The starting design was a nanobody that sat against strands and loops of a TfoX N-terminal domain-containing protein from Alphaproteobacteria, using all three CDRs and part of its framework.

Target sequence: MAQHNEFAEHAHDMLAAVGAPFDSGTHLRRMCGGQGIFCDGVMFALIADDMLYMKVDAETKQDFLDAGGLPFTYERSGKPREMSYVSLPDDANEDVDALRPWAHKALAVTNRAQARKPARKESRKR

Starting nanobody: EVQLVESGGGLVQTGGSLRLSCTASGSISSFFSMGWYRQVPGTQYELVAGIMSDGRTEYEDSVKGRFTISRDNAKNTLYLQMNSLKPEDTGMYYCAGMLFPDGELSWGQGTQVTVSS

Backbone model:
């Protein structure tokens, strides 16, 4: 039996309680070093060491930092490096209403990233 | 962006071995973590083996002692050595990694592994 992580179950339940689109689209996937949290197949959050981190970009990162979030960091080649994920403010981990705006900010980051990808070329119309 | 291409899948008898390769279009040091995932039709993807940038590895319980993940930075290639294969190991195997710093996931197209009884 895989080791059950109570923190990850709580995080999943909290995100589902936020409402659409998280209530039907949220799933966790084990990844090396932690778990990824996906909405409709796109990763918007991750869990490492019982901490929930939300995906950020240039538009949202400072909002998380101003609220007391800490960047997700790891060591690469002996030096600390930051990923574009920041932890939630303390109150958002236990309060769905507090969590909701942060979850939507993270999802918006994924939507902006998708919009920046080159569109597939359309088939020529007849 | 970094593309991943898997190879080395195929048909093998129970007890046999295969070595999967995953070649990156850029430096594999650009990944925070990399791993092999498998999907049996009708199931979710599961992490089979993973390796972090600091060298730590993780294995799914059912493959421990049989599978070994490794990488060769000079060849920009991730490997999965699969020994003592069982029919339950049959599935599509994907190489994937999380890119630094944006945390984007890059997935390969998959390579089929089929283990006959």
């Amino acid at each position: 039996m895989a080791q059950h992580n109570e923190f990850a179950e709580h995080a999943h339940d909290m995100l589902a309680a936020v409402g659409a689109p998280f209530d039907s689209g949220t799933h966790l996937r084990r990844m090396c070093g932690g778990q990824g949290i996906f909405c409709d197949g796109v990763m918007f959050a991750l869990i490492a060491d019982d901490m929930l981190y939300m995906k950020v970009d240039a538009e949202t990162k400072q909002d998380f930092l101003d609220a007391g979030g800490l960047p997700f960091t790891y060591e690469r080649s002996g030096k600390p490096r930051e990923m574009s994920y920041v932890s939630l403010p303390d109150d958002a981990n236990e309060d769905v209403d507090a969590l909701r705006p942060w979850a939507h900010k993270a999802l918006a980051v994924t939507n902006r990233a998708q919009a920046r990808k080159p569109a597939r070329k359309e088939s020529r119309k007849r | 962006e970094v593309q991943l291409v898997e190879s080395g899948g195929g048909l093998v008898q129970t007890g046999g071995s295969l070595r999967l390769s995953c070649t990156a279009s850029g430096s594999i040091s650009s990944f925070f973590s990399m791993g092999w995932y498998r999907q049996v039709p009708g199931t979710q993807y599961e992490l089979v083996a993973g390796i972090m940038s600091d060298g730590r590895t993780e294995y799914e319980d059912s493959v421990k002692g049989r599978f070994t993940i490794s990488r060769d930075n000079a060849k920009n290639t991730l490997y999965l050595q699969m020994n003592s294969l069982k029919p339950e190991d049959t599935g599509m195997y994907y190489c994937a990694g999380m890119l630094f710093p944006d945390g984007e996931l890059s997935w390969g197209q998959g390579t089929q592994v089929t283990v006959s009884s």

Numbering is sequential along each chain, not by an antibody scheme. CDR1 lay against target Phe72, Tyr74 and Arg76, CDR2 covered target Cys32 and Gly33, and CDR3 rested on target Met31, Phe38, Met43 and Met83. All structures and binding outcomes here were computed rather than measured. Each variant was made from the best design so far, the template.

## Variant 1

S53A removed a hydroxyl bonded to the target's Glu75 backbone, and F100S a ring lying against target Tyr74, Arg81 and Met83. Prediction placed the pair about level with the template. Ala53 made no lasting contact, while Ser100 hydrogen-bonded to target Tyr74, perhaps offsetting the lost packing. Neither change was kept.

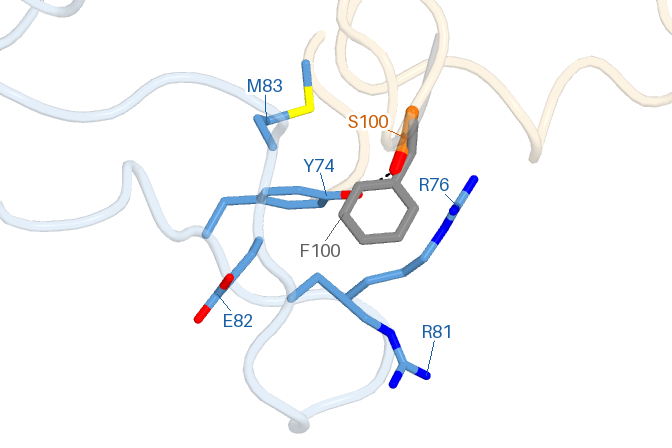
F100S near target Tyr74, Arg81 and Met83, with the old side chain gray, the new orange and target residues blue. Each close-up shows one of several predicted models, with close polar atoms joined by dashes; the text counts only contacts that most of the models share.

## Variant 2

M52W enlarged a residue covering target Cys32 and Gly33, and D102E lengthened one grazing target Lys55, Ser84 and Tyr85. With both introduced, predicted affinity fell, and the template stayed. Each kept its partners, but neighbouring contacts shifted, possibly to accommodate the indole.

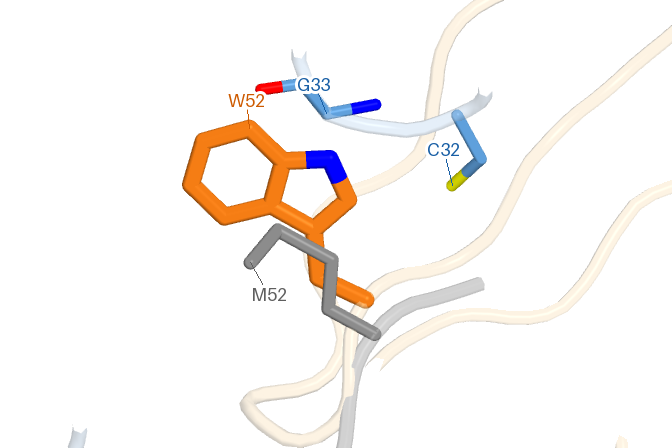
M52W beside target Cys32 and Gly33.

## Variant 3

F32L trimmed a residue contacting target Phe72, Tyr74 and Met83, and L105V one contacting target Met31, Phe38 and Met43. The pair seemed to leave computed affinity about where it was, and was set aside. Target Phe72 and Met31 slipped from their reach, but the remaining hydrophobic packing apparently sufficed.

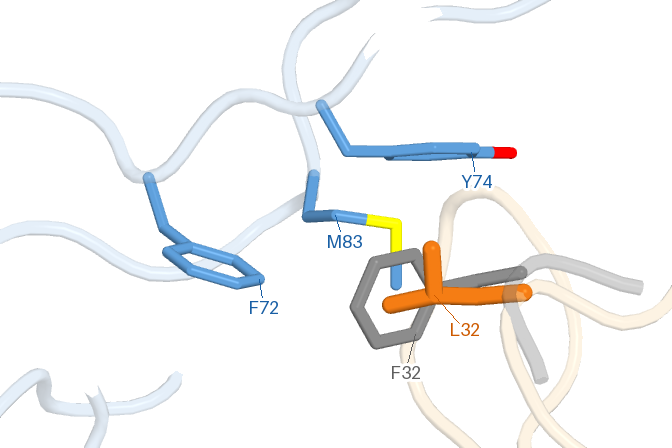
F32L among target Phe72, Tyr74 and Met83.

## Variant 4

S29G and S53D replaced serines bonded to target Arg76 and Glu75 respectively, and D102R reversed a charge near target Lys55. Given these changes, the model expected essentially unaltered binding, so the template stood. Gly29 let go of target Arg76 as Asp53 salt-bridged it, and Arg102 approached the like-charged target Arg116. Gains and losses may have cancelled.

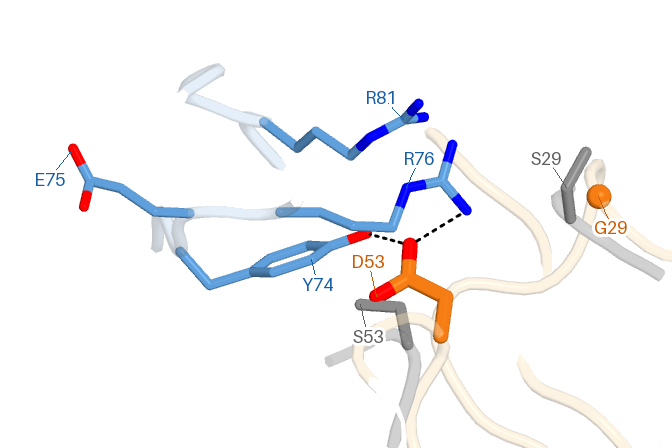
S53D and S29G near target Tyr74, Glu75 and Arg76.

## Variant 5

S33K and G50L enlarged two residues skimming target Cys32, while D102T altered one loosely adjoining target Lys55. Introducing them sharply lowered predicted binding. No reliable pose emerged; crowding around target Cys32 is a plausible cause.

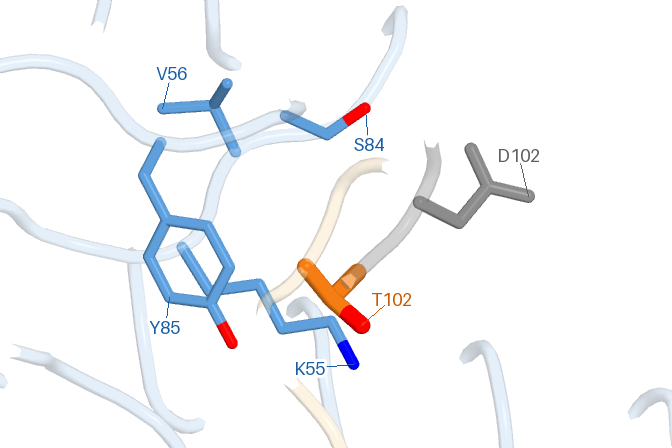
D102T laid onto the template's pose, near target Lys55, Ser84 and Tyr85.

## Variant 6

I51W changed a residue at the fringe of target Cys32, and M98V shortened one nestled against target Met43 and Met83. The model rated them roughly equal to the template, which remained. Val98 switched to target Met31, and new backbone hydrogen bonds elsewhere may have balanced a lost salt bridge to target Lys55.

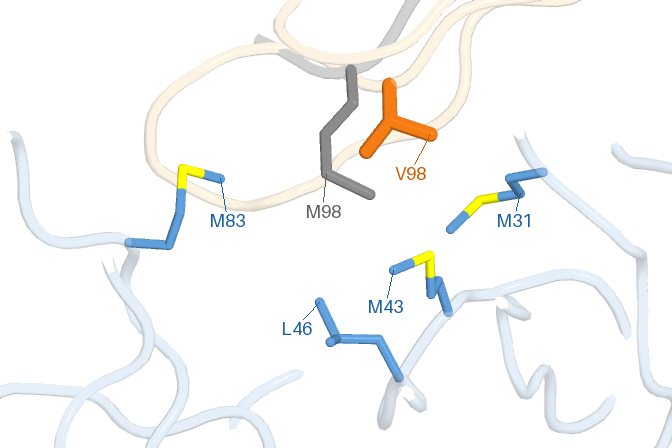
M98V among target Met31, Met43 and Met83.

## Variant 7

G50K and G103D put charges on glycines that brushed target Cys32 and target Met83 and Tyr85, respectively; F100T removed the ring against target Tyr74. With these in place, modelled affinity fell steeply. The binder could not be placed with confidence. Since serine had been tolerated at position 100, the glycine changes are likelier causes.

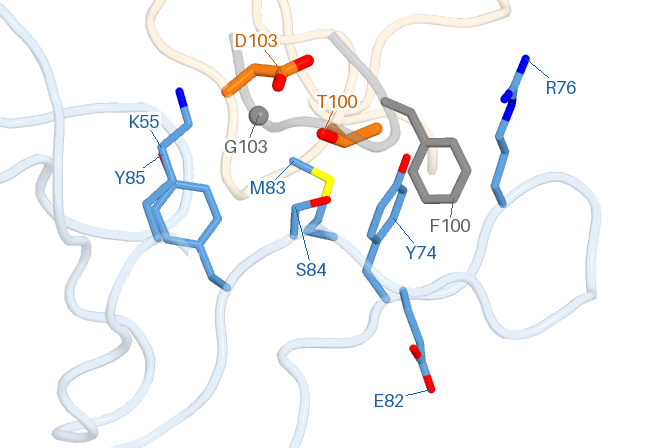
F100T and G103D laid onto the template's pose, near target Tyr74, Met83 and Tyr85.

## Variant 8

I51F and Y59Q changed residues in marginal contact with target Cys32 and Arg30, respectively. Predicted affinity appeared much the same, and neither was retained. Both new side chains stayed peripheral, which probably explains the indifference.

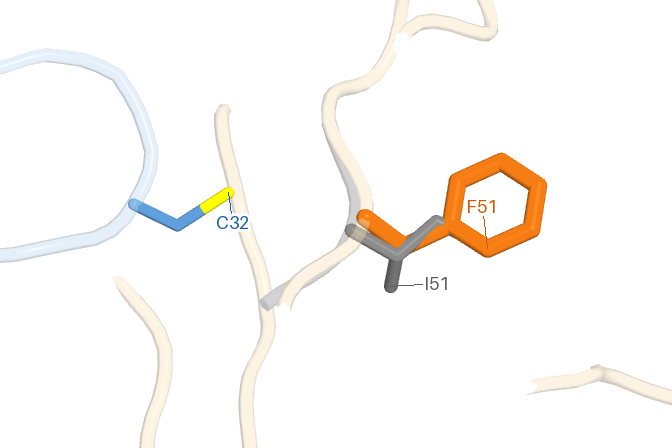
I51F near target Cys32.

## Variant 9

G103K added a long cation beside target Met83 and Tyr85, and L105I reshaped the contact with target Met31, Phe38 and Met43. Given the pair, the model expected greatly diminished binding. It found no dependable pose. Losing Gly103 again looks more suspect than the conservative isoleucine, though neither was tested alone.

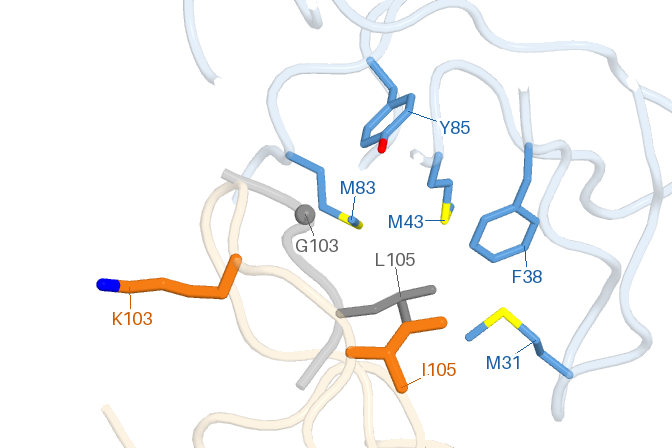
L105I and G103K with target Met31, Phe38, Met43, Met83 and Tyr85.

## Variant 10

S30D changed a serine scarcely reaching target Arg76, M98L the methionine against target Met43 and Met83, and D102T the aspartate near target Lys55. Introducing them raised predicted binding, and this became the template. Asp30 salt-bridged target Arg76, Leu98 settled against target Met31 and Met43, and Thr102 stayed marginal. The new charge pair and repacking plausibly outweighed the loss of binder Glu104's bridge to target Lys55.

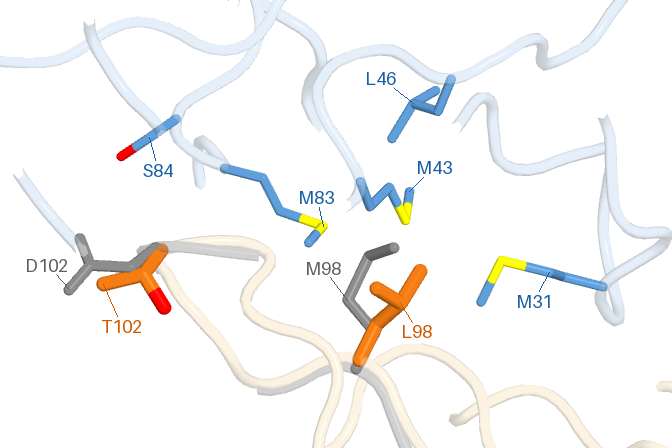
M98L and D102T with target Met31, Met43, Met83 and Ser84.

## Variant 11

F100I replaced the ring on target Tyr74, Arg81 and Met83, while T102D restored aspartate at the edge of target Lys55. Prediction placed this above the template, and both changes were carried forward. Ile100 lay against target Tyr74 and Arg76, Asp102's backbone bonded to target Lys55, and binder Leu98 reached target Met83. CDR3 may simply have seated better.

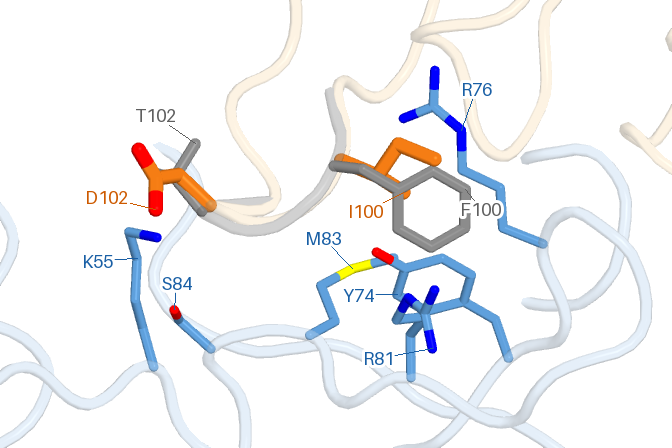
F100I and T102D with target Lys55, Tyr74, Arg76 and Met83.

## Variant 12

E58Y replaced a glutamate that salt-bridged target Arg30 and bonded to the target's Gly33 backbone. L98T shortened the leucine among target Met31, Met43 and Met83, and E104I removed a charge near target Lys117. With all three introduced, computed affinity dropped heavily. Tyr58 still hydrogen-bonded to target Arg30 but could not pair charges, and Thr98 hardly reached the methionines. Both losses probably mattered.

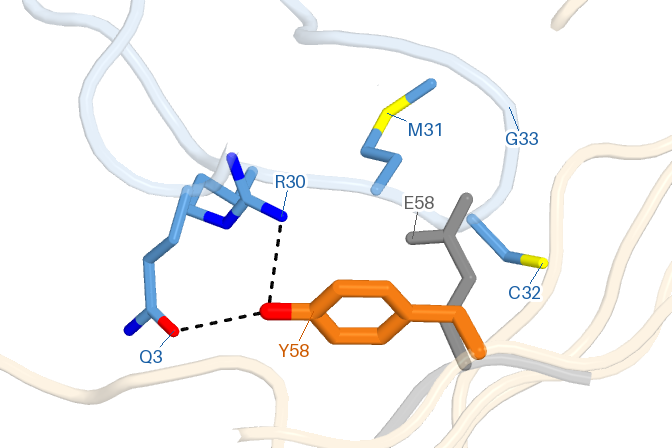
E58Y beside target Arg30, Cys32 and Gly33.

## Variant 13

I51V trimmed a residue grazing target Cys32, S53T changed one now lacking a steady partner, and D102M one whose backbone bonded to target Lys55. These seemed to leave predicted affinity about unchanged, and were not kept. Met102 preserved the bond, presumably because a main-chain interaction asks little of the side chain.

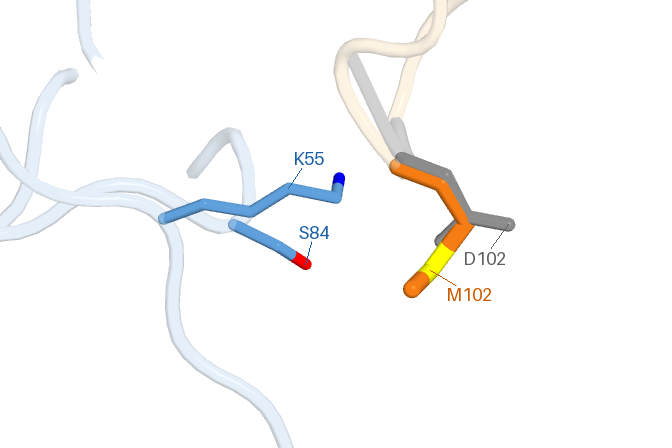
D102M near target Lys55 and Ser84.

## Variant 14

D30Y and E58F replaced the acids paired with target Arg76 and Arg30, and G103Y the glycine bonded to target Tyr85. Given these aromatics, the model expected much weaker binding. Both salt bridges vanished. Tyr103 lay along target Met83 to Tyr85, but binder Pro101 lost its backbone pairing with target Ser84, suggesting a displaced loop.

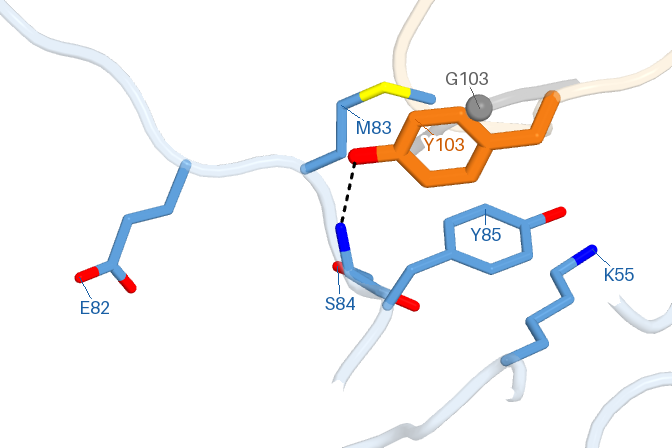
G103Y beside target Met83, Ser84 and Tyr85.

## Variant 15

S33H enlarged the serine skimming target Cys32, and L105R replaced the leucine on target Phe38. Introducing them cut predicted binding severely. Without a trustworthy pose the cause is uncertain, but crowding at position 33 or a charge against the hydrophobic patch could be responsible.

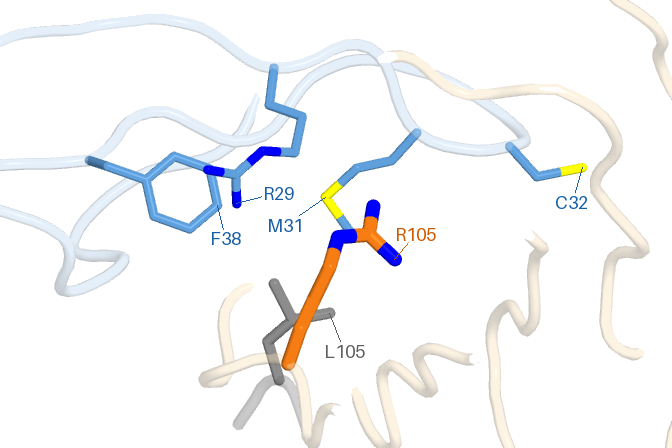
L105R laid onto the template's pose, near target Arg29, Met31 and Phe38.

## Variant 16

F32L and L105V returned on the current template, where Phe32 contacted target Phe72, Tyr74 and Met83, and Leu105 only target Phe38. The model placed the pair above the template, and both were adopted. This time Leu32 kept every partner, and Val105 added target Met43. The contrast with variant 3 suggests that the intervening changes had altered how these smaller side chains fitted.

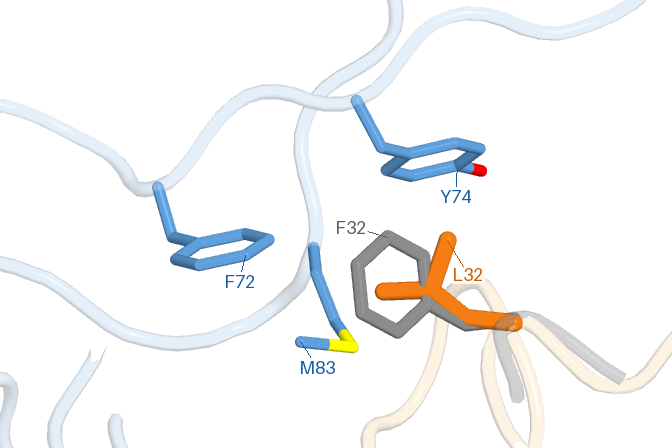
F32L against target Phe72, Tyr74 and Met83.

## Variant 17

G50A added a methyl beside target Cys32, Y59W enlarged a residue grazing target Arg30, and V105T put a hydroxyl against target Phe38 and Met43. With these introduced, modelled affinity declined. Ala50 pressed on target Cys32 and Thr105 kept its partners, but binder Leu32 and Leu47 lost target Phe72 and Met31, respectively. A nudged pose or poorly accommodated hydroxyl could explain it.

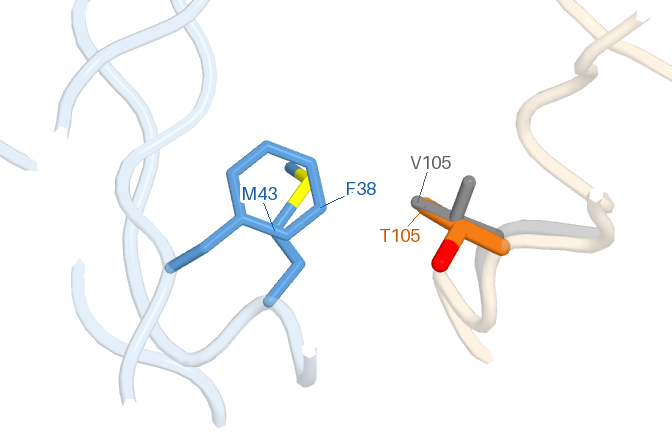
V105T beside target Phe38 and Met43.

## Variant 18

D30N neutralised the partner of target Arg76, S33R replaced a serine bonded to the target's Cys32 backbone, and G50D a glycine beside that cysteine. Together they appeared to leave predicted affinity far lower. Arg33 and Asp50 both engaged target Cys32, but salt bridges to target Arg76 and Lys55 disappeared, along with some packing. Burying new charges probably cost more than their bonds repaid.

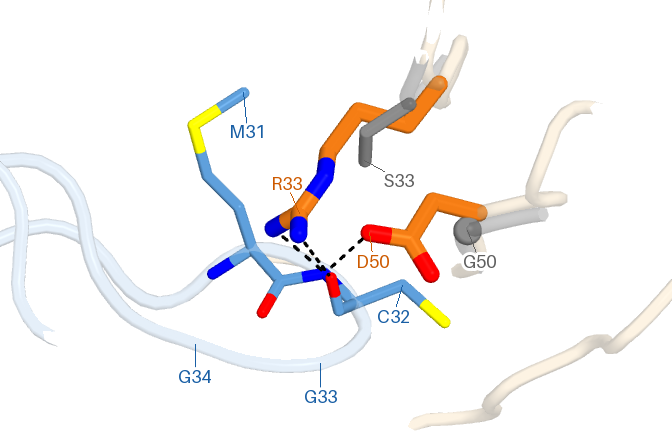
S33R and G50D around target Met31, Cys32 and Gly33.

## The best design

Variant 16 was best overall, carrying S30D, F32L, M98L, F100I and L105V. It was predicted to bind far better than the start, with a confidently modelled interface.

Final sequence: EVQLVESGGGLVQTGGSLRLSCTASGSISDFLSMGWYRQVPGTQYELVAGIMSDGRTEYEDSVKGRFTISRDNAKNTLYLQMNSLKPEDTGMYYCAGLLIPDGEVSWGQGTQVTVSS

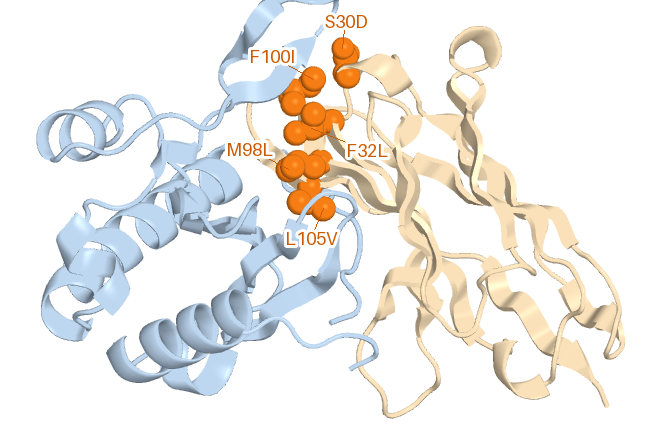
The final complex, with the target pale blue, the binder pale orange and side chains differing from the start as orange spheres.

The predictions favored acids at binder positions 30 and 58, facing target Arg76 and Arg30, and moderately sized aliphatic residues on the hydrophobic surfaces: Leu32 and Ile100 around target Tyr74, Leu98 among the target methionines, and Val105 on target Phe38 and Met43. Binder Tyr37, Leu47 and Met52 covered target Arg29 to Gly33, while the backbone of binder residues 101 to 103 bonded to target Ser84, Lys55 and Tyr85. Binder positions 51, 53 and 102 were permissive.

Because changes always came in groups, individual assignments remain inferences. Still, the predictions favored keeping the binder's Ser33, Gly50 and Gly103 small, and avoiding aromatics in place of its Glu58 or polar side chains at its positions 98 and 105.